The target is a TPR repeat-containing protein from Methanococcus voltae.

Target sequence: MEDTAVNWFEEGVLNCNSNKPDYEKALICFKRVISSRKMAENEYEIWNLMSSIYHELGRDNLAMQCITNALKLAPKNPNLWIQKAQLLEQDNPEEAKKCFKKALEFSKVLNL

Starting nanobody (VHH), numbered sequentially along the chain: QVQLVETGGGLVQAGGSLRLSCAASGNFSGIIAMGWYRQAPGKQRELVAAIYGGRILEYADSVQGRFTISRDNAKNAVYLQMNSLTPEDTAVYFCNANPLRPDYSGSIDDYWGQGTQVTVSS

A model of the two together, with the target as the first chain:
């Protein structure tokens, strides 16, 4: 099970980083990793990867759900706030601004 | 090693226009916000305009409708078009950039230009 979850994670990454990515296969792989619950310390990053993929596919409601799950797990991670801000930029610019400001705030405390 | 270079300041009559430019030189990693601040003699430095990400704009109330900020991501540059200038706009204008991550030395401080003088005569 642990080796299988690592294999699904690696396959998911390969399918989103190739010259000809297969985003649907990457999503299937990442969902299997999350369902296995074998990579709990990486779970917020998996949600963040899924959010980026759904955004590339034009499925912004699903992308927002994924970044919300990531932020529940890592609420002070600046990169997650940037991802959320980018999803909001076009349709909700004031909320996007709040998210960018949170990303800047949390990036300023990383080395304190 | 990373510097912000401002140009475009100067002397202008009230009602006139100026365009400020600011370009990053050096290796910027993860710039999330760029903007302009100003400081008049005896006053605190204040925000004039900022861009967050690629297109989220913020303006001070005193410049809304007269000033326009824009960004060229390919050049890592930000511009301030200042129209309908008044003597109250006289100040040193500073370019500012906010990195996402600490630089190679571990510092997370904002980057600031040296400033450019804008003087509006009546």
């Amino acid at each position: 099970m642990e080796d299988t979850a690592v294999n699904w994670f690696e396959e998911g990454v390969l399918n989103c980083n190739s010259n000809k990515p297969d985003y649907e296969k990457a999503l299937i792989c990442f969902k299997r990793v999350i369902s296995s619950r074998k990579m709990a310390e990486n779970e917020y990053e998996i949600w963040n990867l899924m959010s980026s993929i759904y955004h590339e596919l034009g499925r912004d409601n699903l992308a927002m759900q994924c970044i919300t799950n990531a932020l529940k797990l890592a609420p002070k991670n600046p990169n997650l706030w940037i991802q959320k801000a980018q999803l909001l930029e076009q349709d909700n610019p004031e909320e996007a601004k709040k998210c960018f400001k949170k990303a800047l705030e949390f990036s300023k405390v990383l080395n304190l | 090693q990373v510097q912000l270079v401002e140009t475009g300041g100067g002397l202008v009559q009230a009602g006139g226009s100026l365009r400020l430019s600011c370009a990053a030189s050096g290796n910027f990693s993860g710039i999330i916000a760029m903007g302009w601040y100003r400081q008049a003699p005896g006053k605190q430095r204040e925000l004039v305009a900022a861009i967050y990400g690629g297109r989220i704009l913020e303006y001070a109330d005193s410049v809304q409708g007269r000033f326009t900020i824009s960004r060229d991501n390919a050049k890592n540059a930000v511009y301030l078009q200042m129209n309908s200038l008044t003597p109250e706009d006289t100040a040193v204008y500073f370019c500012n950039a906010n990195p996402l991550r600490p630089d190679y030395s571990g510092s997370i401080d904002d980057y600031w230009g040296q400033g450019t003088q804008v003087t509006v005569s009546s």

All structures here are computer models, and every effect on binding is predicted from them rather than measured.

## Candidate 1: tyrosine 104 to glycine

The binder with tyrosine 104 changed to glycine, in CDR3, is a weaker predicted hit than the starting design, which remains the baseline. Neither version settles reliably on the target, so no contact explains the loss.

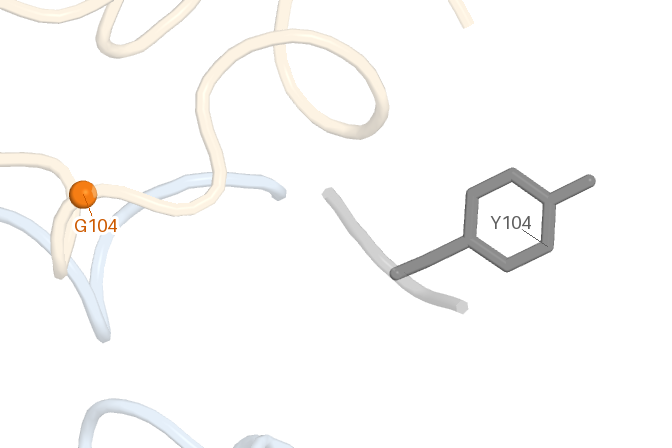
Tyrosine 104 to glycine, with the old binder laid onto the new pose; the old side chain is gray, the new one orange, and target residues, none close enough to appear here, blue. Here and below, any dashes link polar atoms that lie close in one sampled model; some don't hold up in repeat predictions, and the text doesn't count them.

## Candidate 2: tyrosine 52 to leucine

Here the model has tyrosine 52 changed to leucine, in CDR2, and this appears to impair binding. An aromatic ring and its hydroxyl give way to a smaller aliphatic group, but both placements are too uncertain to say what either touches.

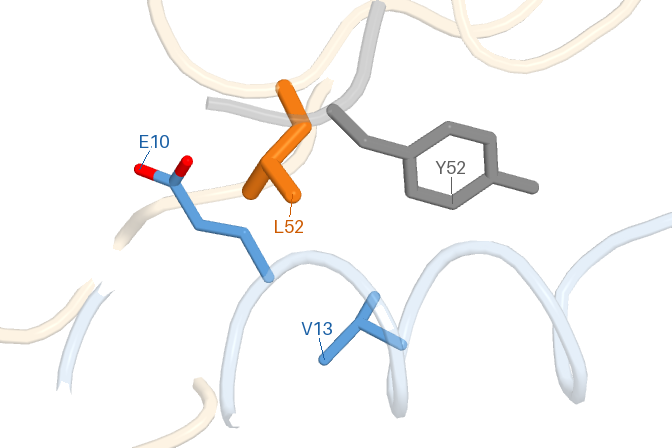
Tyrosine 52 to leucine near target Glu10 and Val13, with the old binder laid onto the new pose.

## Candidate 3: leucine 100 to methionine

Between the baseline and the leucine 100 to methionine variant, the better predicted binder is the baseline. This CDR3 side chain stays hydrophobic while becoming more flexible. Without a dependable model of either complex, the cause stays open.

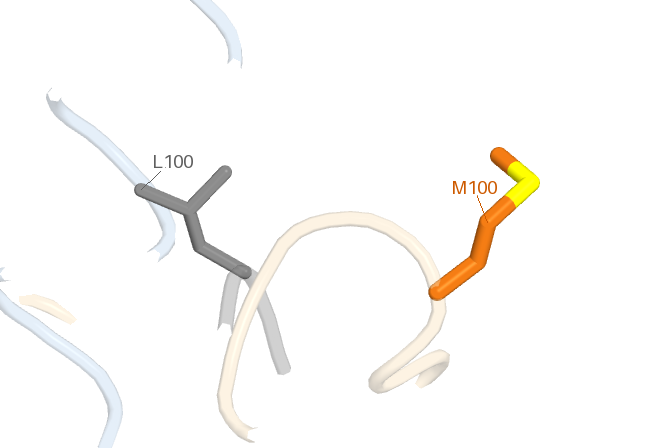
Leucine 100 to methionine, with the old binder laid onto the new pose and no target residue nearby.

## Candidate 4: tyrosine 52 to methionine

The binder is changed from tyrosine 52 to methionine, and predicted binding suffers. The docking is again uncertain. Since leucine and methionine both fall short, the tyrosine ring or its hydroxyl may be useful here.

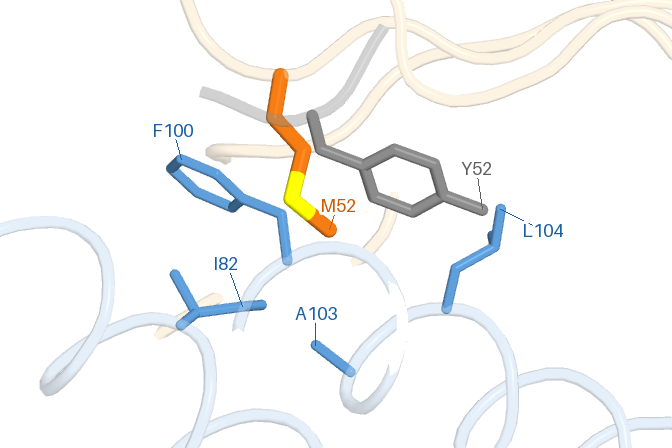
Tyrosine 52 to methionine near target Ile82, Phe100, Ala103 and Leu104, with the old binder laid onto the new pose.

## Candidate 5: alanine 33 to tryptophan

Alanine 33 to tryptophan, in CDR1, seems to hurt predicted binding. Replacing a methyl group with a bulky double ring could crowd its neighbors, though neither complex is defined well enough to show that.

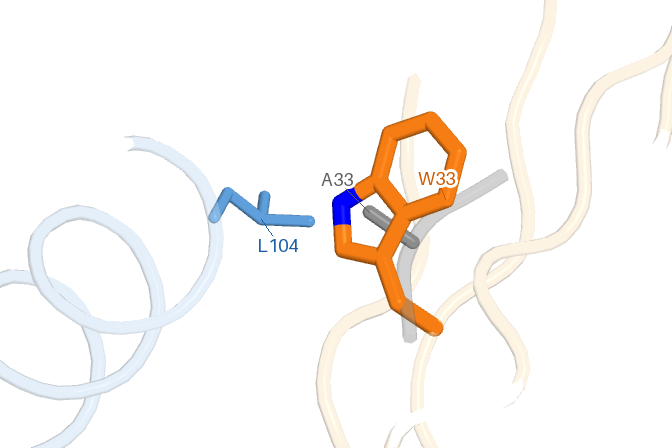
Alanine 33 to tryptophan beside target Leu104.

## Candidate 6: glutamate 58 to aspartate

With glutamate 58 changed to aspartate, in CDR2, the binder is a weaker computed hit than the baseline. The negative charge remains on a shorter side chain. Neither version has a trustworthy placement, so the loss cannot be tied to a contact.

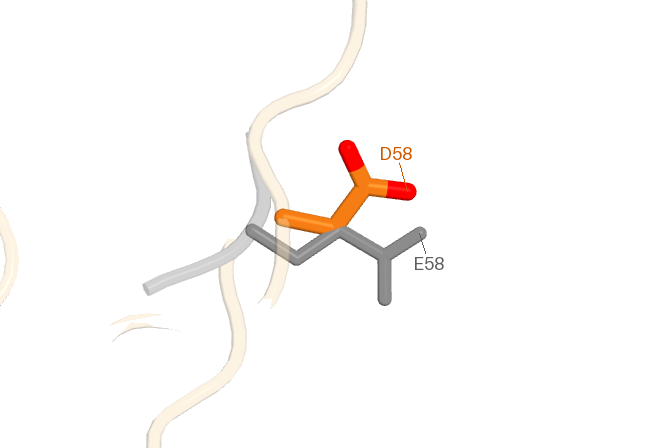
Glutamate 58 to aspartate, with the old binder laid onto the new pose and no target residue in range.

## Candidate 7: leucine 57 to proline

This candidate models leucine 57 to proline, in CDR2, and it appears to enhance binding greatly. The binder now takes a definite position against the target's helices, yet Pro57 itself only grazes target Lys97.

Proline restricts the backbone, so a reasonable inference is that it holds CDR2 in a shape that lets its neighbors fit. The mutation is carried forward into the new baseline.

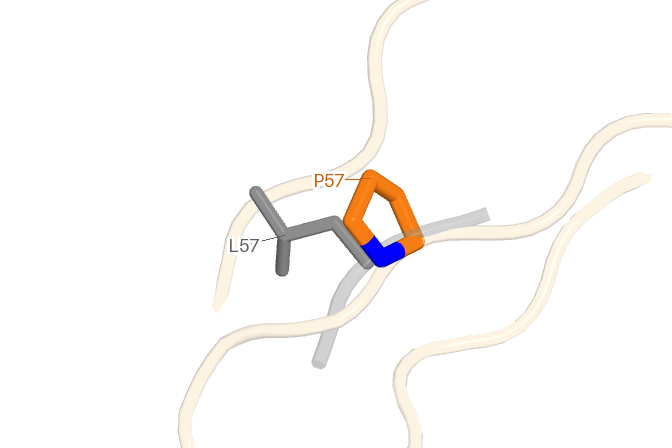
Leucine 57 to proline, with no target residue close enough to be drawn.

## Candidate 8: isoleucine 32 to valine

Of the baseline and the isoleucine 32 to valine variant, the baseline is by far the better predicted binder. In CDR1, Ile32 rests on a hydrophobic patch formed by target Ile82, Phe100 and Leu104. Valine is only one carbon smaller, but with it the binder loses its clear placement, suggesting that this baseline has little packing to spare.

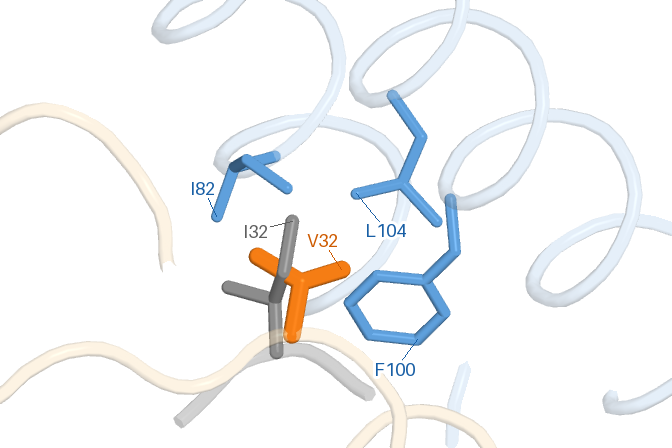
Isoleucine 32 to valine against target Ile82, Phe100 and Leu104.

## Candidate 9: isoleucine 56 to glutamine

The mutation is isoleucine 56 to glutamine, and a large predicted impairment follows. Ile56, in CDR2, nestles among target Glu89, Pro93, Ala96, Lys97 and Phe100, whereas the glutamine variant finds no reliable docking. Even charged residues such as glutamate and lysine offer nonpolar stems, so this site probably suits a hydrocarbon better than a polar amide.

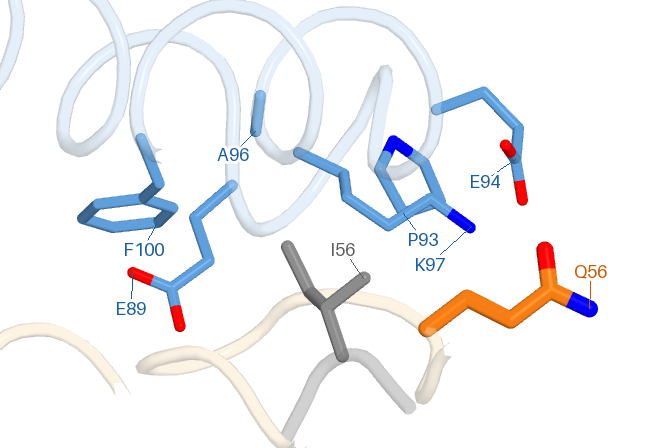
Isoleucine 56 to glutamine, with the variant laid onto the earlier pose among target Glu89, Pro93, Glu94, Ala96, Lys97 and Phe100.

## Candidate 10: isoleucine 108 to leucine

Isoleucine 108 to leucine, in CDR3, seems to hurt predicted binding badly. Ile108 lies against target Ile82, Ala103 and Ser107, and its backbone hydrogen-bonds to that serine. With leucine, the complex becomes poorly defined. The two side chains are isomers, which points to the position of the branch as the important difference.

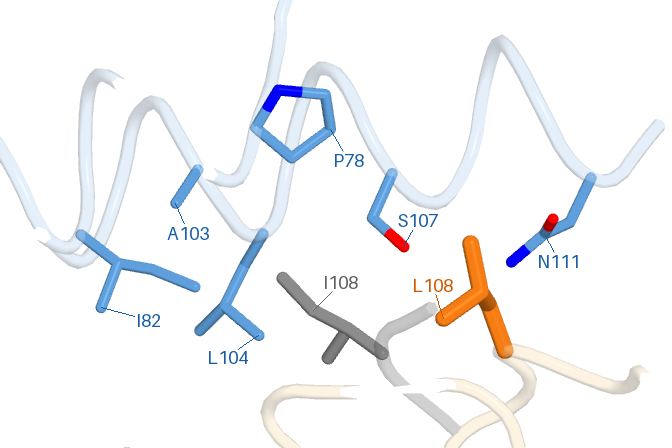
Isoleucine 108 to leucine, with the variant laid onto the earlier pose near target Pro78, Ile82, Ala103, Leu104, Ser107 and Asn111.

## Candidate 11: isoleucine 56 to leucine

The binder with isoleucine 56 changed to leucine is a far weaker predicted hit than the baseline. Leucine still meets target Glu89, Lys97 and Phe100 but loses Pro93 and Ala96, and the binder shifts.

Binder Arg55 gains a salt bridge to target Glu89, Pro57 a backbone hydrogen bond to target Lys97, and Leu100 a contact with target Pro78. Meanwhile binder Gly54 loses its backbone hydrogen bond to target Glu89, Tyr52 leaves target Leu104, and Ile108 leaves target Ile82. The new contacts apparently cannot make up for the original fit.

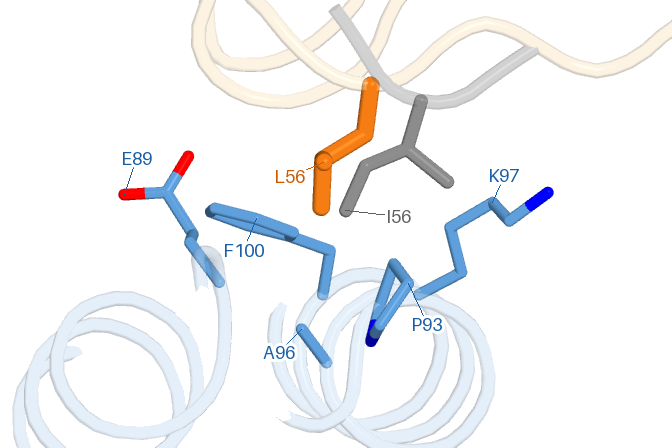
Isoleucine 56 to leucine among target Glu89, Pro93, Ala96, Lys97 and Phe100.

## Candidate 12: tyrosine 104 to glycine

Tyrosine 104 to glycine is now modeled alongside Pro57, and it appears to enhance binding. Neither residue holds a lasting contact with the target, so contacts do not explain the gain. Glycine may let CDR3 relax in a way that helps only once the binder is well seated, which would fit its opposite effect in candidate 1. Gly104 joins the baseline.

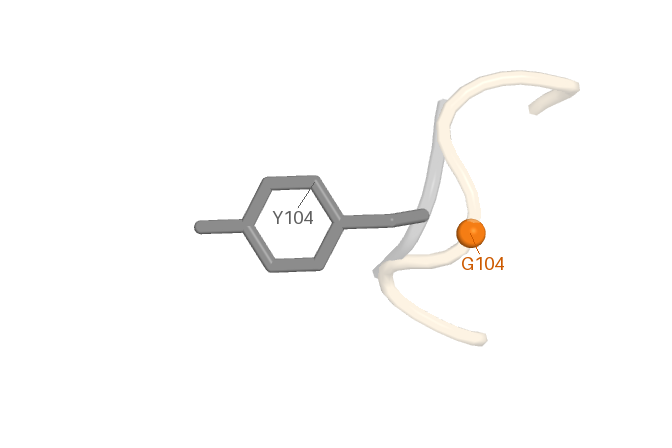
Tyrosine 104 to glycine, with no target residue near enough to show.

## Candidate 13: asparagine 98 to aspartate

Comparing the baseline with the asparagine 98 to aspartate variant, the prediction strongly favors the baseline. Both side chains at this CDR3 position lean on target Leu104, and their shapes are nearly identical. The likely cost is the new negative charge, which is hard to accommodate beside a hydrophobic residue.

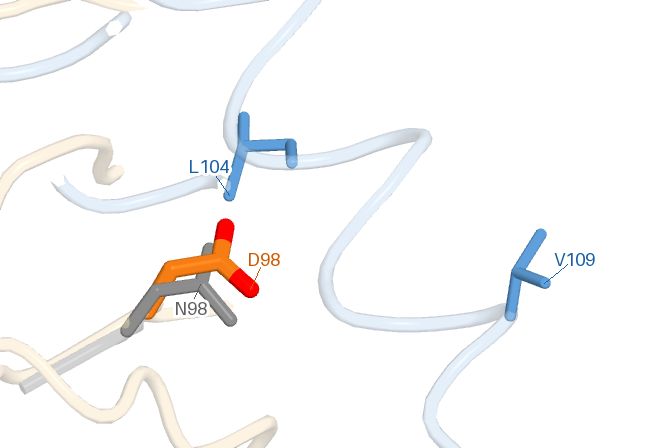
Asparagine 98 to aspartate near target Leu104 and Val109.

## Candidate 14: serine 107 to isoleucine

The binder is changed from serine 107 to isoleucine, in CDR3, and predicted binding improves. The serine has no consistent partner, while isoleucine brushes the target's own Ser107 and Asn111.

Nearby, binder Gly104 gains a backbone hydrogen bond to target Asn79, and Gly106 gains one to target Ser107. Binder Leu100 comes onto target Ile82 as Ile108 leaves it. The branched side chain may therefore act mostly by shaping the loop. Ile107 enters the baseline.

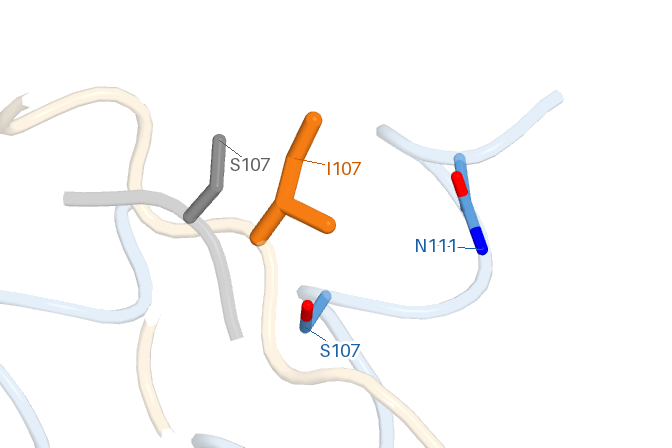
Binder serine 107 to isoleucine beside target Ser107 and Asn111.

## Candidate 15: isoleucine 32 to valine

On this baseline, isoleucine 32 to valine seems not to matter for predicted binding. Valine keeps the contacts with target Ile82, Phe100 and Leu104. The contrast with candidate 8 suggests that the CDR3 mutations together steady the interface enough to tolerate a smaller side chain. The baseline retains Ile32.

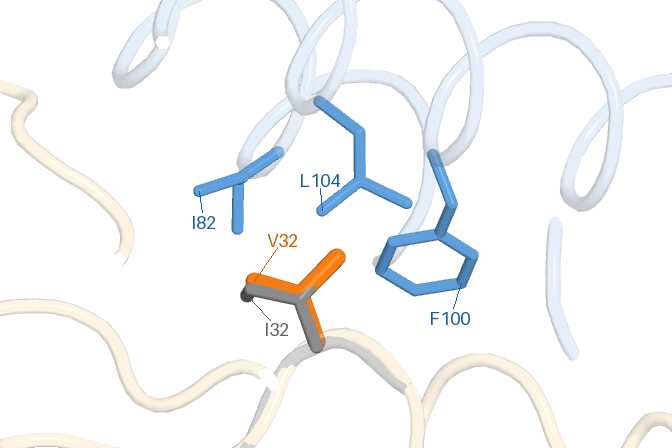
Isoleucine 32 to valine facing target Ile82, Phe100 and Leu104.

## Candidate 16: isoleucine 107 to glycine

With isoleucine 107 changed to glycine, the binder is a weaker predicted hit than the baseline. The light contact with target Ser107 and Asn111 disappears, along with the backbone hydrogen bonds from binder Gly104 and Gly106. Binder Ile108 returns to target Ile82, while Ile56 loses target Ala96. This largely reverses candidate 14, supporting the idea that Ile107 organizes the loop.

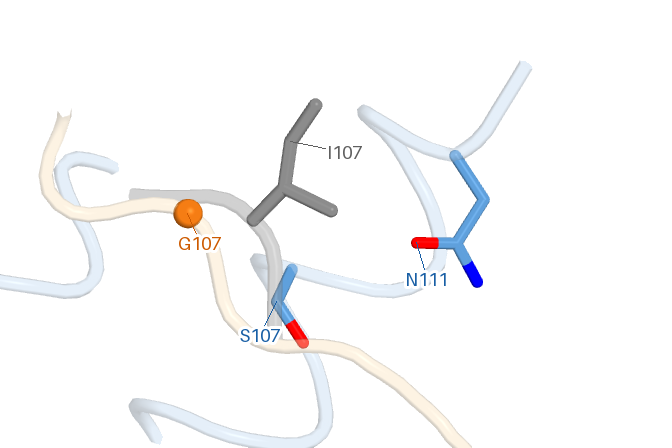
Binder isoleucine 107 to glycine beside target Ser107 and Asn111.

## Candidate 17: tyrosine 52 to tryptophan

The modeled mutation is tyrosine 52 to tryptophan, and it appears to leave binding about the same. Both rings lie against target Lys97, Phe100 and Lys101. Tryptophan also reaches target Leu104, but binder Ile32 loses that contact, so the changes may cancel. Tyr52 stays.

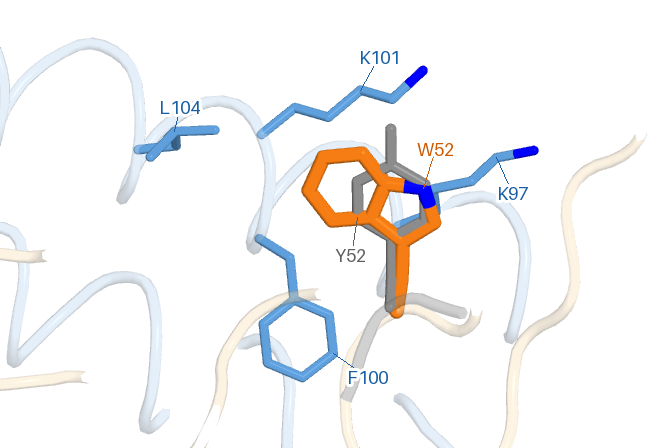
Tyrosine 52 to tryptophan against target Lys97, Phe100, Lys101 and Leu104.

## Candidate 18: isoleucine 56 to tyrosine

Of the baseline and the isoleucine 56 to tyrosine variant, the baseline is predicted to bind far better. Tyrosine keeps all of isoleucine's packing partners and adds a hydrogen bond to the backbone of target Glu89. Binder Arg55 gains a salt bridge to that glutamate, and Pro57 a backbone hydrogen bond to target Lys97.

However, binder Gly54, Gly104 and Gly106 lose their backbone hydrogen bonds to the target. The larger ring plausibly disturbs the seating of both CDR2 and CDR3.

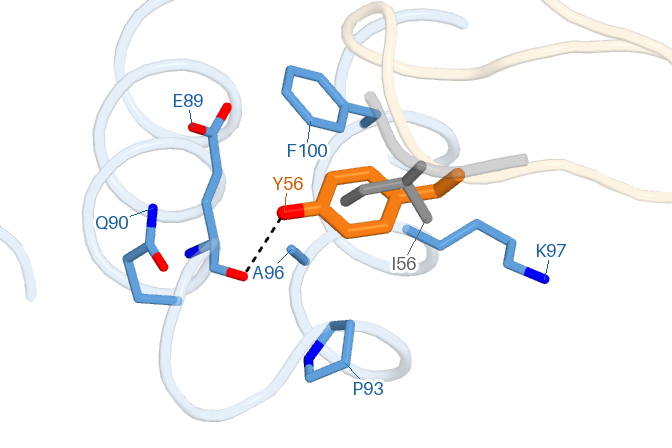
Isoleucine 56 to tyrosine among target Glu89, Gln90, Pro93, Ala96, Lys97 and Phe100.

## What the predictions favor

The best design overall is candidate 14, combining leucine 57 to proline, tyrosine 104 to glycine and serine 107 to isoleucine. It is predicted to bind far better than the start, with moderate confidence in its modeled interface.

Final sequence: QVQLVETGGGLVQAGGSLRLSCAASGNFSGIIAMGWYRQAPGKQRELVAAIYGGRIPEYADSVQGRFTISRDNAKNAVYLQMNSLTPEDTAVYFCNANPLRPDGSGIIDDYWGQGTQVTVSS

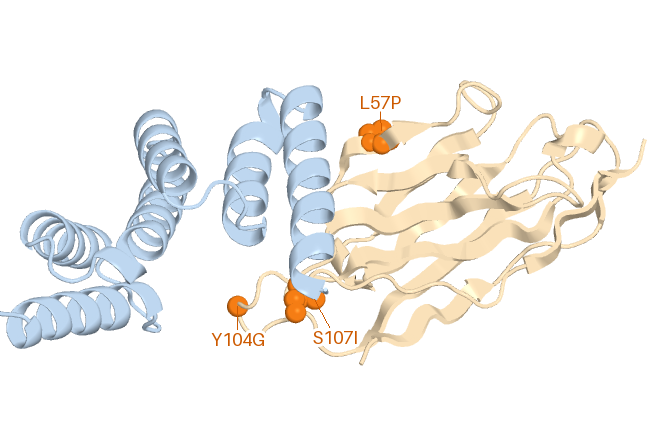
The final complex, with the target pale blue, the binder pale orange and side chains that differ from the start as orange spheres.

The predictions favor closely fitted hydrophobic side chains on the target's helical face around Ile82, Phe100 and Leu104. Isoleucine is preferred at binder positions 56 and 108. It is also the safer choice at 32, where valine is tolerated only with the CDR3 mutations in place. Position 52 does best with an aromatic ring, and 98 with neutral asparagine. Binder Leu100 covers target Ile82 and Glu58 forms a salt bridge with target Lys101, though alternatives to these are tested only on the poorly placed start.

Loop shape appears to matter too. The models favor Pro57 and, with it present, Gly104 and Ile107, in an arrangement where the backbones of binder Gly54, Gly104 and Gly106 hydrogen-bond to target Glu89, Asn79 and Ser107, respectively. They argue against a negative charge at binder position 98, glycine at 107, leucine at 108, and a polar, bulkier or differently branched residue at 56, even when it brings a new salt bridge elsewhere.